# Mutating a minibinder against a proteoglycan 3-like protein

The target, a proteoglycan 3-like protein from manakins (Pipridae), possibly a single domain: MTLLVPLGPVSPMAEETEETEEAVGLEVPEEAVGASDTQTLSVPSAPGASTRTYVVVPRCRTFHQAQSFCARRYRGKLASIHSASTNAFLLRLVHRLSNAGLVWIGAVSDPAIPRPYCHWTDRSPWDFSQWLPGHPLPGHHFCTSLCTNNARWRSVKCKRRLPFICEI

The starting 84-residue binder: MKKLKEMIKKIKEGSPEELKKQYPEVKEVIKEFFEEALKKNPKNAEEIKKIYKEFMQELKAVENAPNAKKYVIFYLRMLIFIFD

Computed backbone of the complex, before any changes:
């Protein structure tokens, strides 16, 4: 059985797809990156012709350091995710570029009743989420990571150091 | 996966006007692909169904756009990328 997107380290074929460019044709020439330690992909949005570029940064940073890195290096921000397709796409991109188990995405949650209040740090609408059951955790302010083994989001203390995804 | 790649080739080689006639076939190829994906990974069925609905919405949004051919090819390639 070939299961695609939300797979951790799985078959070598899925992990080492030498057709790195084929499924993508998407690998837009985005020289906004320091090529050696980042990978980019530009995705057009729905019929606006605008595109979004994502960069996976394999270096571990706290959430706020990652946010600052995205802003300074790329004039961007930690990625916000607004669809299951984007979530699956980013998960696949991370799998190609890193064996990290968690990566920062640009969401935070604050304690609130009856459930934590969540928002994207880029102020985009909170119109999609894919939390691990039991998350976001209550009781404290948390930052949000994408779990590469199950495609779900989990609360993490913001001072933890993780790789991350910038959106330009 | 094979039918998606064949569909991409057919669209690339055809005209934008031919694409308008091909939309029923494009939708059927996508539907068959997702039916197969659901059989292969039932534990992720919820996520797979969400992705399907999103792709069908995107296809509908672009089918009358002036650059529909480019977007349709992009979406089919993205689908291959996600599920390969």
């Amino acid at each position: 059985m070939t299961l695609l997107v939300p797979l951790g380290p799985v078959s070598p074929m899925a992990e080492e797809t030498e057709e790195t460019e084929e499924a993508v044709g998407l690998e837009v020439p985005e020289e906004a990156v320091g090529a050696s330690d980042t990978q980019t992909l530009s995705v057009p949005s729905a019929p606006g012709a605008s595109t979004r570029t994502y960069v996976v940064v394999p270096r571990c940073r706290t959430f706020h350091q990652a946010q600052s890195f995205c802003a300074r290096r790329y004039r961007g921000k930690l990625a916000s995710i607004h669809s299951a397709s984007t979530n699956a796409f980013l998960l696949r991109l991370v799998h190609r570029l890193s064996n990290a188990g968690l990566v920062w995405i640009g969401a935070v949650s604050d304690p609130a009743i009856p459930r934590p209040y969540c928002h994207w740090t880029d102020r985009s609408p909170w119109d999609f989420s894919q939390w691990l059951p039991g998350h976001p955790l209550p009781g404290h302010h948390f930052c949000t990571s994408l779990c590469t083994n199950n495609a779900r989001w989990r609360s993490v203390k913001c001072k933890r150091r993780l790789p991350f995804i910038c959106e330009i | 996966m094979k039918k998606l790649k064949e569909m991409i080739k057919k669209i690339k080689e055809g005209s934008p006007e031919e694409l308008k006639k091909q939309y029923p076939e494009v939708k059927e190829v996508i539907k068959e692909f997702f039916e197969e994906a659901l059989k292969k990974n039932p534990k992720n069925a919820e996520e797979i169904k969400k992705i399907y609905k999103e792709f069908m919405q995107e296809l509908k949004a672009v089918e009358n756009a002036p650059n529909a051919k480019k977007y349709v090819i992009f979406y089919l390639r993205m689908l291959i990328f996600i599920f390969d």

The binder met the site mainly through two helices. Helix 3 paired with target Arg152 and lay against Ser83, Ala84 and Ser85. Helix 4 reached from the target loop at Val43 and Pro44 to a helical face bearing Ala88, Phe89, Arg92 and Arg96. All structures and binding outcomes here were computed, and none was measured. Each mutant was made from, and compared with, the best design so far, the incumbent. Mutations always refer to binder residues.

Mutant 1. With Glu46Met, the predicted grip on the target neither tightened nor loosened. Glu46, in helix 3, had formed a salt bridge with target Arg152, whereas methionine found no lasting partner. The binder shifted, and its Phe74 gained target Ser42. That salt bridge seemed dispensable, but the starting design stayed.

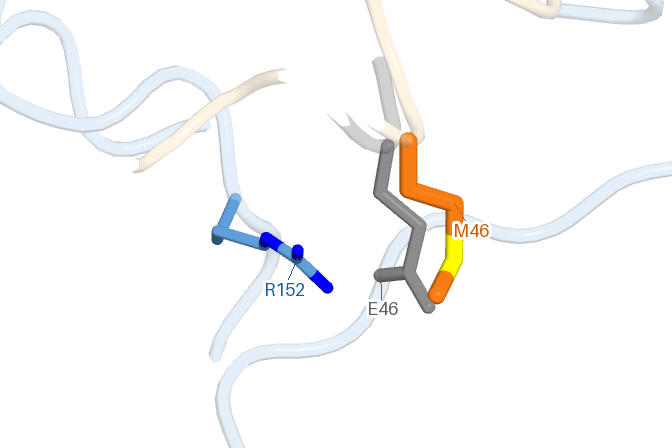
Glu46Met beside target Arg152, with the old side chain gray, the new one orange and target residues blue. Here and below, any dashes link polar atoms that lie close in one sampled model; some don't hold up in repeat predictions, and the text doesn't count them.

Mutant 2. Phe74Ala with Arg77Lys was likely a large improvement, and became the incumbent. In helix 4, Phe74 had rested on target Leu26, Val43 and Pro44, while alanine kept only Pro44. Position 77 went from grazing target Ala23 to grazing Glu27. The pose moved, so shedding bulk may have allowed a better seating, though neither mutation was tested alone.

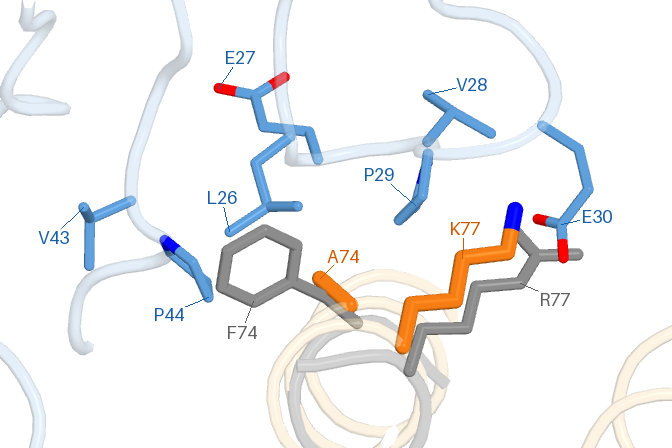
Phe74Ala and Arg77Lys near target Leu26, Glu27, Val43 and Pro44.

Mutant 3. Between the incumbent and the Phe55His, Phe81Glu mutant, the better predicted binder was the incumbent, by far. Phe55 had only brushed target Ser85, but Phe81 had nestled among target Leu26, Phe89, Arg92, Leu93 and Arg96. The mutant could not be placed reliably. Putting a charge on that largely greasy patch was a plausible cause, although His55 could have contributed.

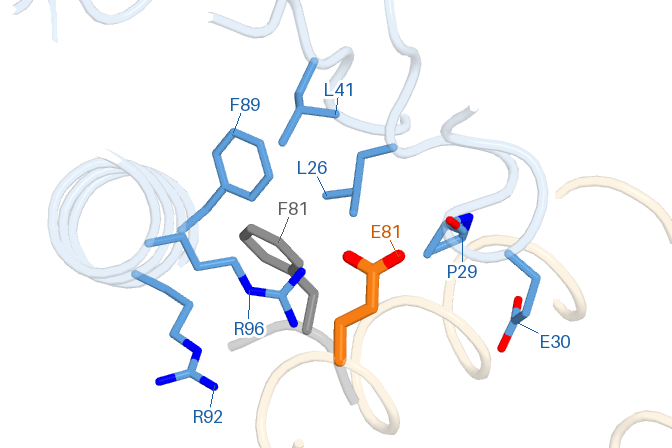
Phe81Glu, overlaid on the earlier pose, near target Leu26, Phe89, Arg92 and Arg96.

Mutant 4. For Tyr71Ser, Lys77Ile and Ile82Met, the model gave severely impaired binding. Tyr71 had leaned on target Pro47, Lys77 had grazed Glu27, and Ile82 had covered Ala88 and Phe89. No dependable pose emerged, so the damage could not be traced to any one of these helix 4 mutations, and none was kept.

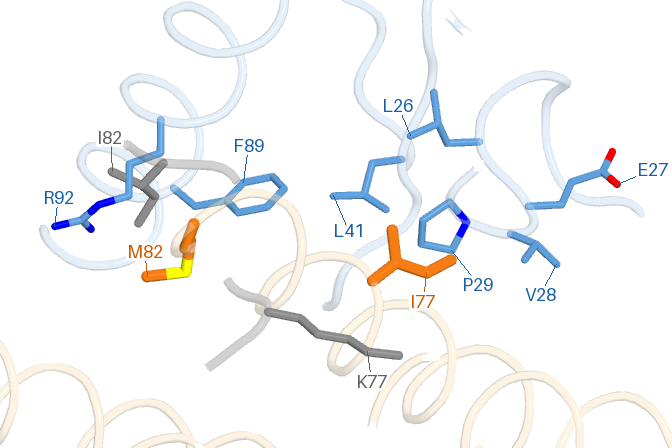
Ile82Met and Lys77Ile near target Glu27, Phe89 and Arg92.

Mutant 5. The mutation was Glu54Lys, and the predicted hold was far looser. Glu54 had sat against target Ser83 and Ala84, hydrogen bonding to the backbone of Ala84 and Ser85 and to the Ser85 side chain. A carboxylate can accept hydrogen bonds from backbone amides, which lysine's amine cannot. That probably explained why this single, discarded mutation left no trustworthy pose.

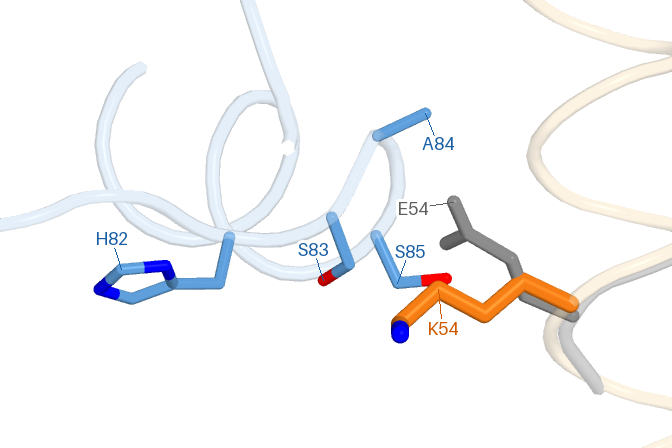
Glu54Lys, overlaid on the earlier pose, beside target Ser83, Ala84 and Ser85.

Mutant 6. With Glu47Met, the modelled grip tightened, giving a new incumbent. Glu47 had made a salt bridge with target Arg152, while methionine lay across Gln130, Ala151 and Arg152. Arginine and glutamine both have nonpolar stems, and covering them was apparently worth more than a second charge pair alongside binder Glu46.

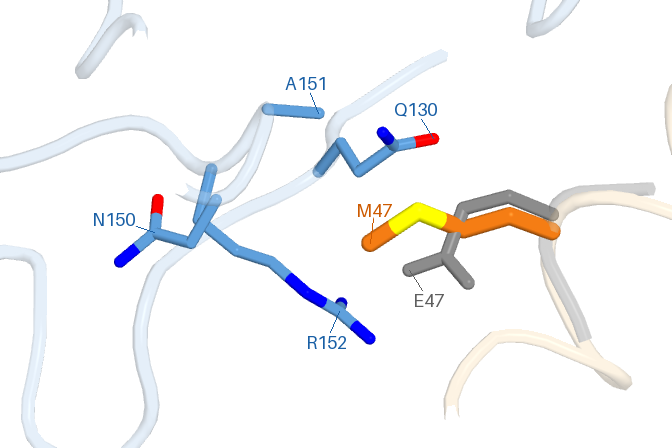
Glu47Met among target Gln130, Asn150, Ala151 and Arg152.

Mutant 7. Phe55Gln, Ala65Leu and Tyr71Trp together were likely a major setback, and were dropped. Phe55 had made no persistent target contact in this incumbent, while Ala65, in a loop, and Tyr71 had both rested on target Pro47. Without a credible pose for the mutant, the contacts could not identify the cause.

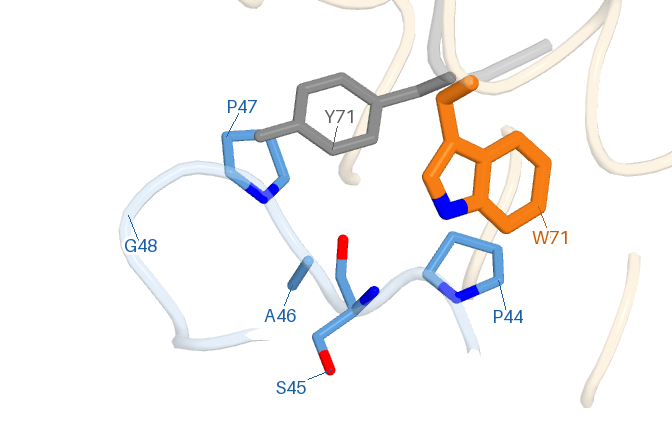
Tyr71Trp, overlaid on the earlier pose, near target Pro44, Ala46 and Pro47.

Mutant 8. Between the incumbent and the Glu58Asn, Lys60Asp, Tyr71Trp mutant, the better predicted binder was the mutant, which took over. Position 71 left target Pro47 for Pro44 and Thr51, position 58 lost a faint touch on Ala46, and position 60 stayed out of contact. The binder shifted, and its Phe81 lost target Leu41. Tryptophan's broad ring suits proline, but the three mutations shared the credit.

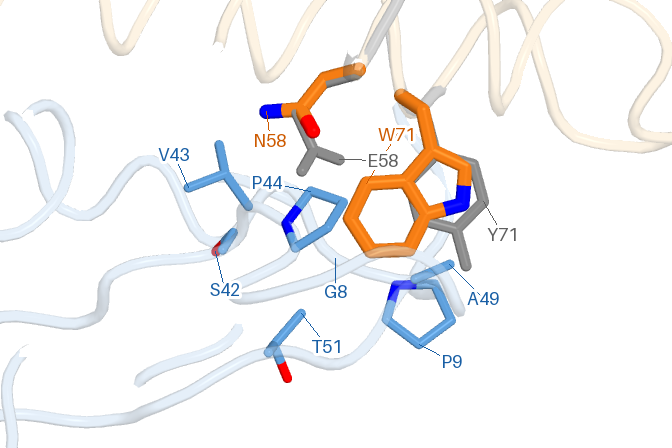
Tyr71Trp and Glu58Asn, with the old binder overlaid on the new pose, near target Val43, Pro44 and Thr51.

Mutant 9. For Trp71Asn, the model gave essentially unaltered binding. Asparagine gave up target Pro44 and Thr51 and merely skimmed Gly48. The pose moved, and binder Phe81 lost its backbone hydrogen bond to target Arg92. Trp71 stayed, but its packing was apparently not essential, a warning against crediting it with the previous gain.

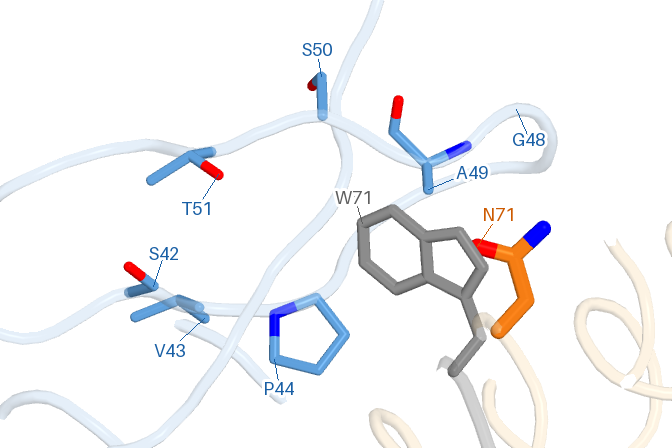
Trp71Asn near target Pro44, Gly48 and Thr51.

Mutant 10. The mutations were Lys2Glu, Leu59Ile and Ala65Leu, and the predicted hold was neither tighter nor looser, so the incumbent stood. None of these positions engaged the target before or after, though the pose shifted. Leu65 and Trp71 had now been tolerated together, pointing to Phe55Gln as the trouble in mutant 7, albeit in a different background.

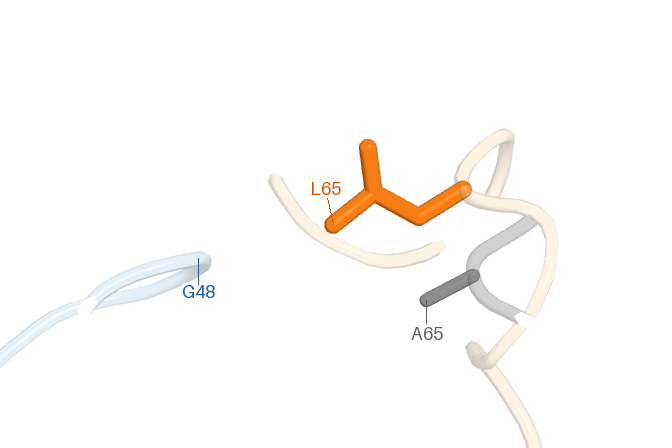
Ala65Leu near target Gly48.

Mutant 11. With Ile8Val and Asn41Asp, the computed grip stayed about the same, and neither was kept. Position 8, in helix 1, and position 41, in a loop, had no stable target contact in either form. Despite a shift in pose, these modest mutations seemed to leave the interface indifferent.

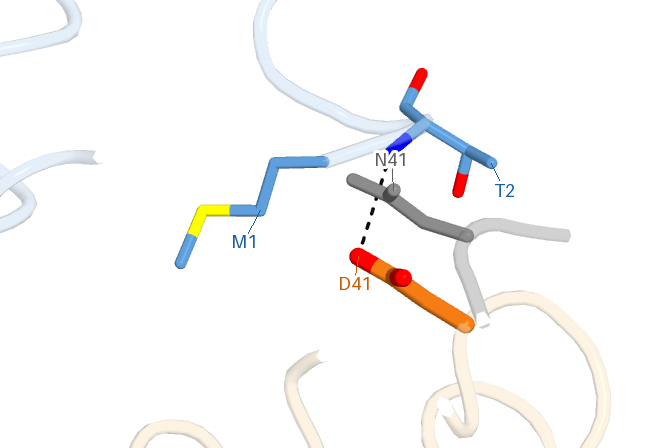
Asn41Asp near target Met1 and Thr2.

Mutant 12. Glu32Asp with Leu76Met was likely a wash, and the incumbent remained. The pose moved, but neither position, in helices 2 and 4 respectively, bore on the target before or after. One mutation preserved a negative charge and the other a hydrophobic side chain, so little effect was unsurprising.

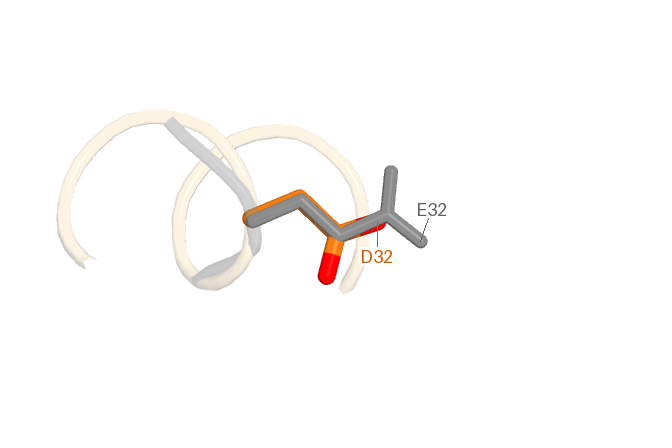
Glu32Asp, with the old binder overlaid on the new pose and no target residue near enough to draw.

Mutant 13. Between the incumbent and the Phe55Trp, Ile73Val mutant, the incumbent was by far the better predicted binder. Phe55 had lightly touched target Ser85, Ile73 had made no regular contact, and the mutant had no reliable placement. Such sparse contacts did not explain the loss. Phe55 might have supported the binder's own helix packing, with an exact size requirement, but it was never mutated alone.

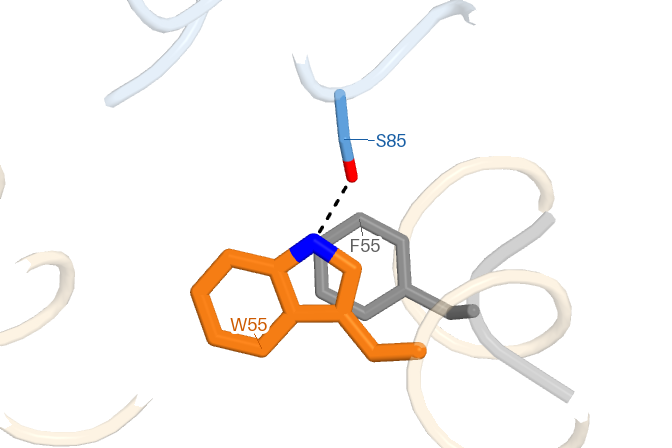
Phe55Trp beside target Ser85.

Mutant 14. For Tyr75Phe with Ile82Val, the model gave impaired binding, and both were rejected. Position 75 stayed on target Pro44 without its hydroxyl. Ile82 had spanned target Ser85, Ala88 and Phe89, but valine, one carbon smaller, lost Ser85 in a shifted pose. Underfilling that spot was a reasonable explanation, though the missing hydroxyl might also have mattered.

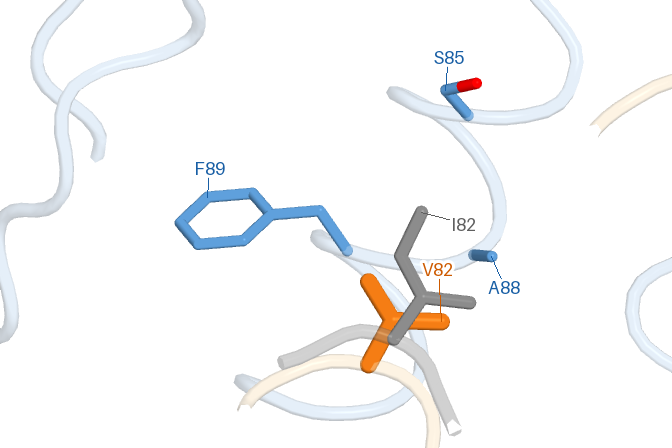
Ile82Val against target Ser85, Ala88 and Phe89.

Mutant 15. The mutations were Lys12Arg and Asn58Glu, and the predicted hold was looser, so neither was kept. Position 12 stayed clear of the target. The restored Glu58 settled on target Ala46, the pose shifted, and binder Phe81 regained target Leu41. Added contacts thus guaranteed nothing. The reversal hinted that Asn58 had helped in mutant 8, although Arg12 clouded the comparison.

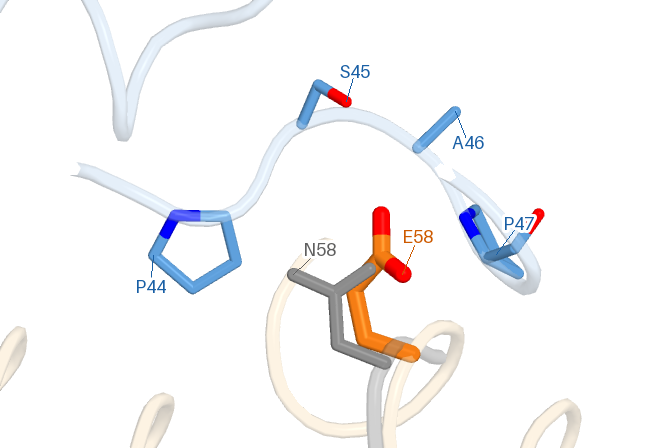
Asn58Glu near target Pro44, Ser45, Ala46 and Pro47.

Mutant 16. With Lys12Phe, Ala74Leu and Met78Glu, the predicted grip loosened greatly, and the incumbent stayed. Positions 12 and 74 had no settled target contact either way. Met78 had lain on target Ser85 and Phe89, whereas glutamate only grazed Ser42 and Phe89 in an altered pose. Trading nonpolar packing for a charge was the likeliest cost, though it was not isolated.

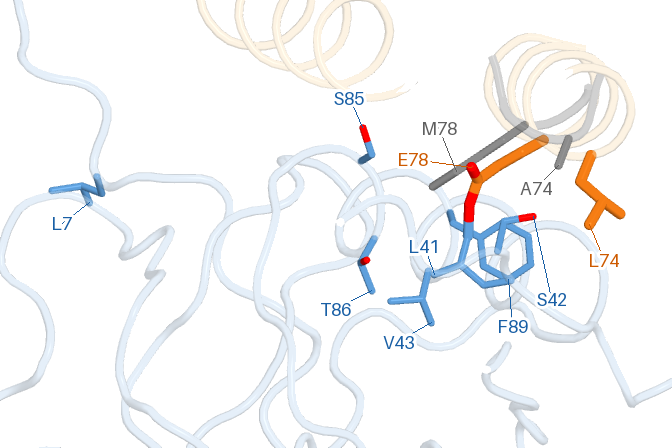
Met78Glu and Ala74Leu near target Ser42, Ser85 and Phe89.

Mutant 17. Phe55His with Phe81Asp was likely a severe setback, and was discarded. Phe55 had skimmed target Ser85, while Phe81 had fitted against Phe89, Arg92, Leu93 and Arg96. No convincing pose was found. As in mutant 3, nearby arginines did not rescue an acid at position 81, but both mutants carried His55, so the blame could not be divided.

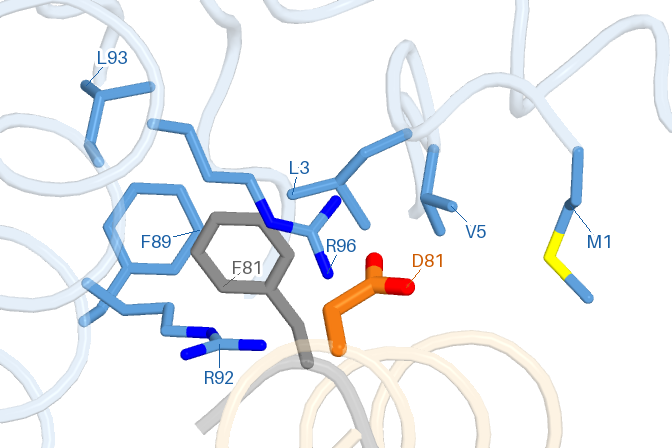
Phe81Asp, overlaid on the earlier pose, near target Phe89, Arg92, Leu93 and Arg96.

The best design overall was mutant 8, carrying Glu47Met, Glu58Asn, Lys60Asp, Tyr71Trp, Phe74Ala and Arg77Lys. It had a confidently modelled interface and was predicted to bind far better than the start.

Its sequence was: MKKLKEMIKKIKEGSPEELKKQYPEVKEVIKEFFEEALKKNPKNAEMIKKIYKEFMQNLDAVENAPNAKKWVIAYLKMLIFIFD

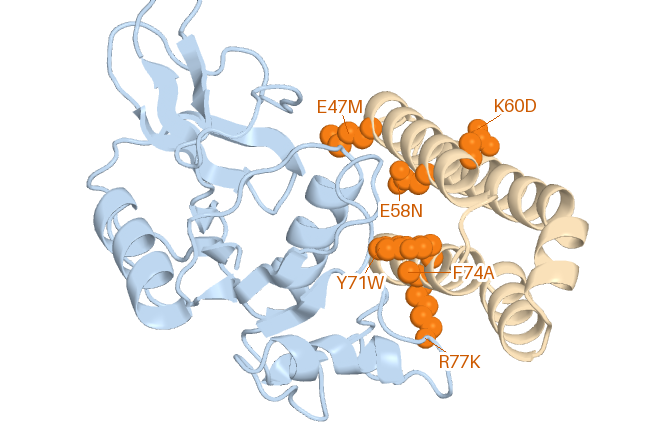
The whole final complex, with the target pale blue, the binder pale orange and side chains differing from the start as orange spheres.

For this target, the predictions favored a hydrogen bond acceptor beside a hydrophobic patch. On binder helix 3, that meant Glu54 against target Ser83 to Ser85, with Ile51 packing alongside and nonpolar Met47 across target Gln130, Ala151 and Arg152. On helix 4, it meant Met78, aromatic Phe81 and Ile82 around target Phe89, with the backbones of Phe81 and Asp84 hydrogen bonding to target Arg92. Binder Trp71 and Tyr75 covered target Pro44, although Trp71 was replaceable, as was the Glu46 salt bridge. Small Ala74 with Lys77, and Asn58, were favored only in combinations.

The clearest thing to avoid was lysine at binder position 54. Less certainly, since other mutations accompanied them, the predictions disfavored acids at 78 or 81, a smaller side chain at 82, and replacing Phe55.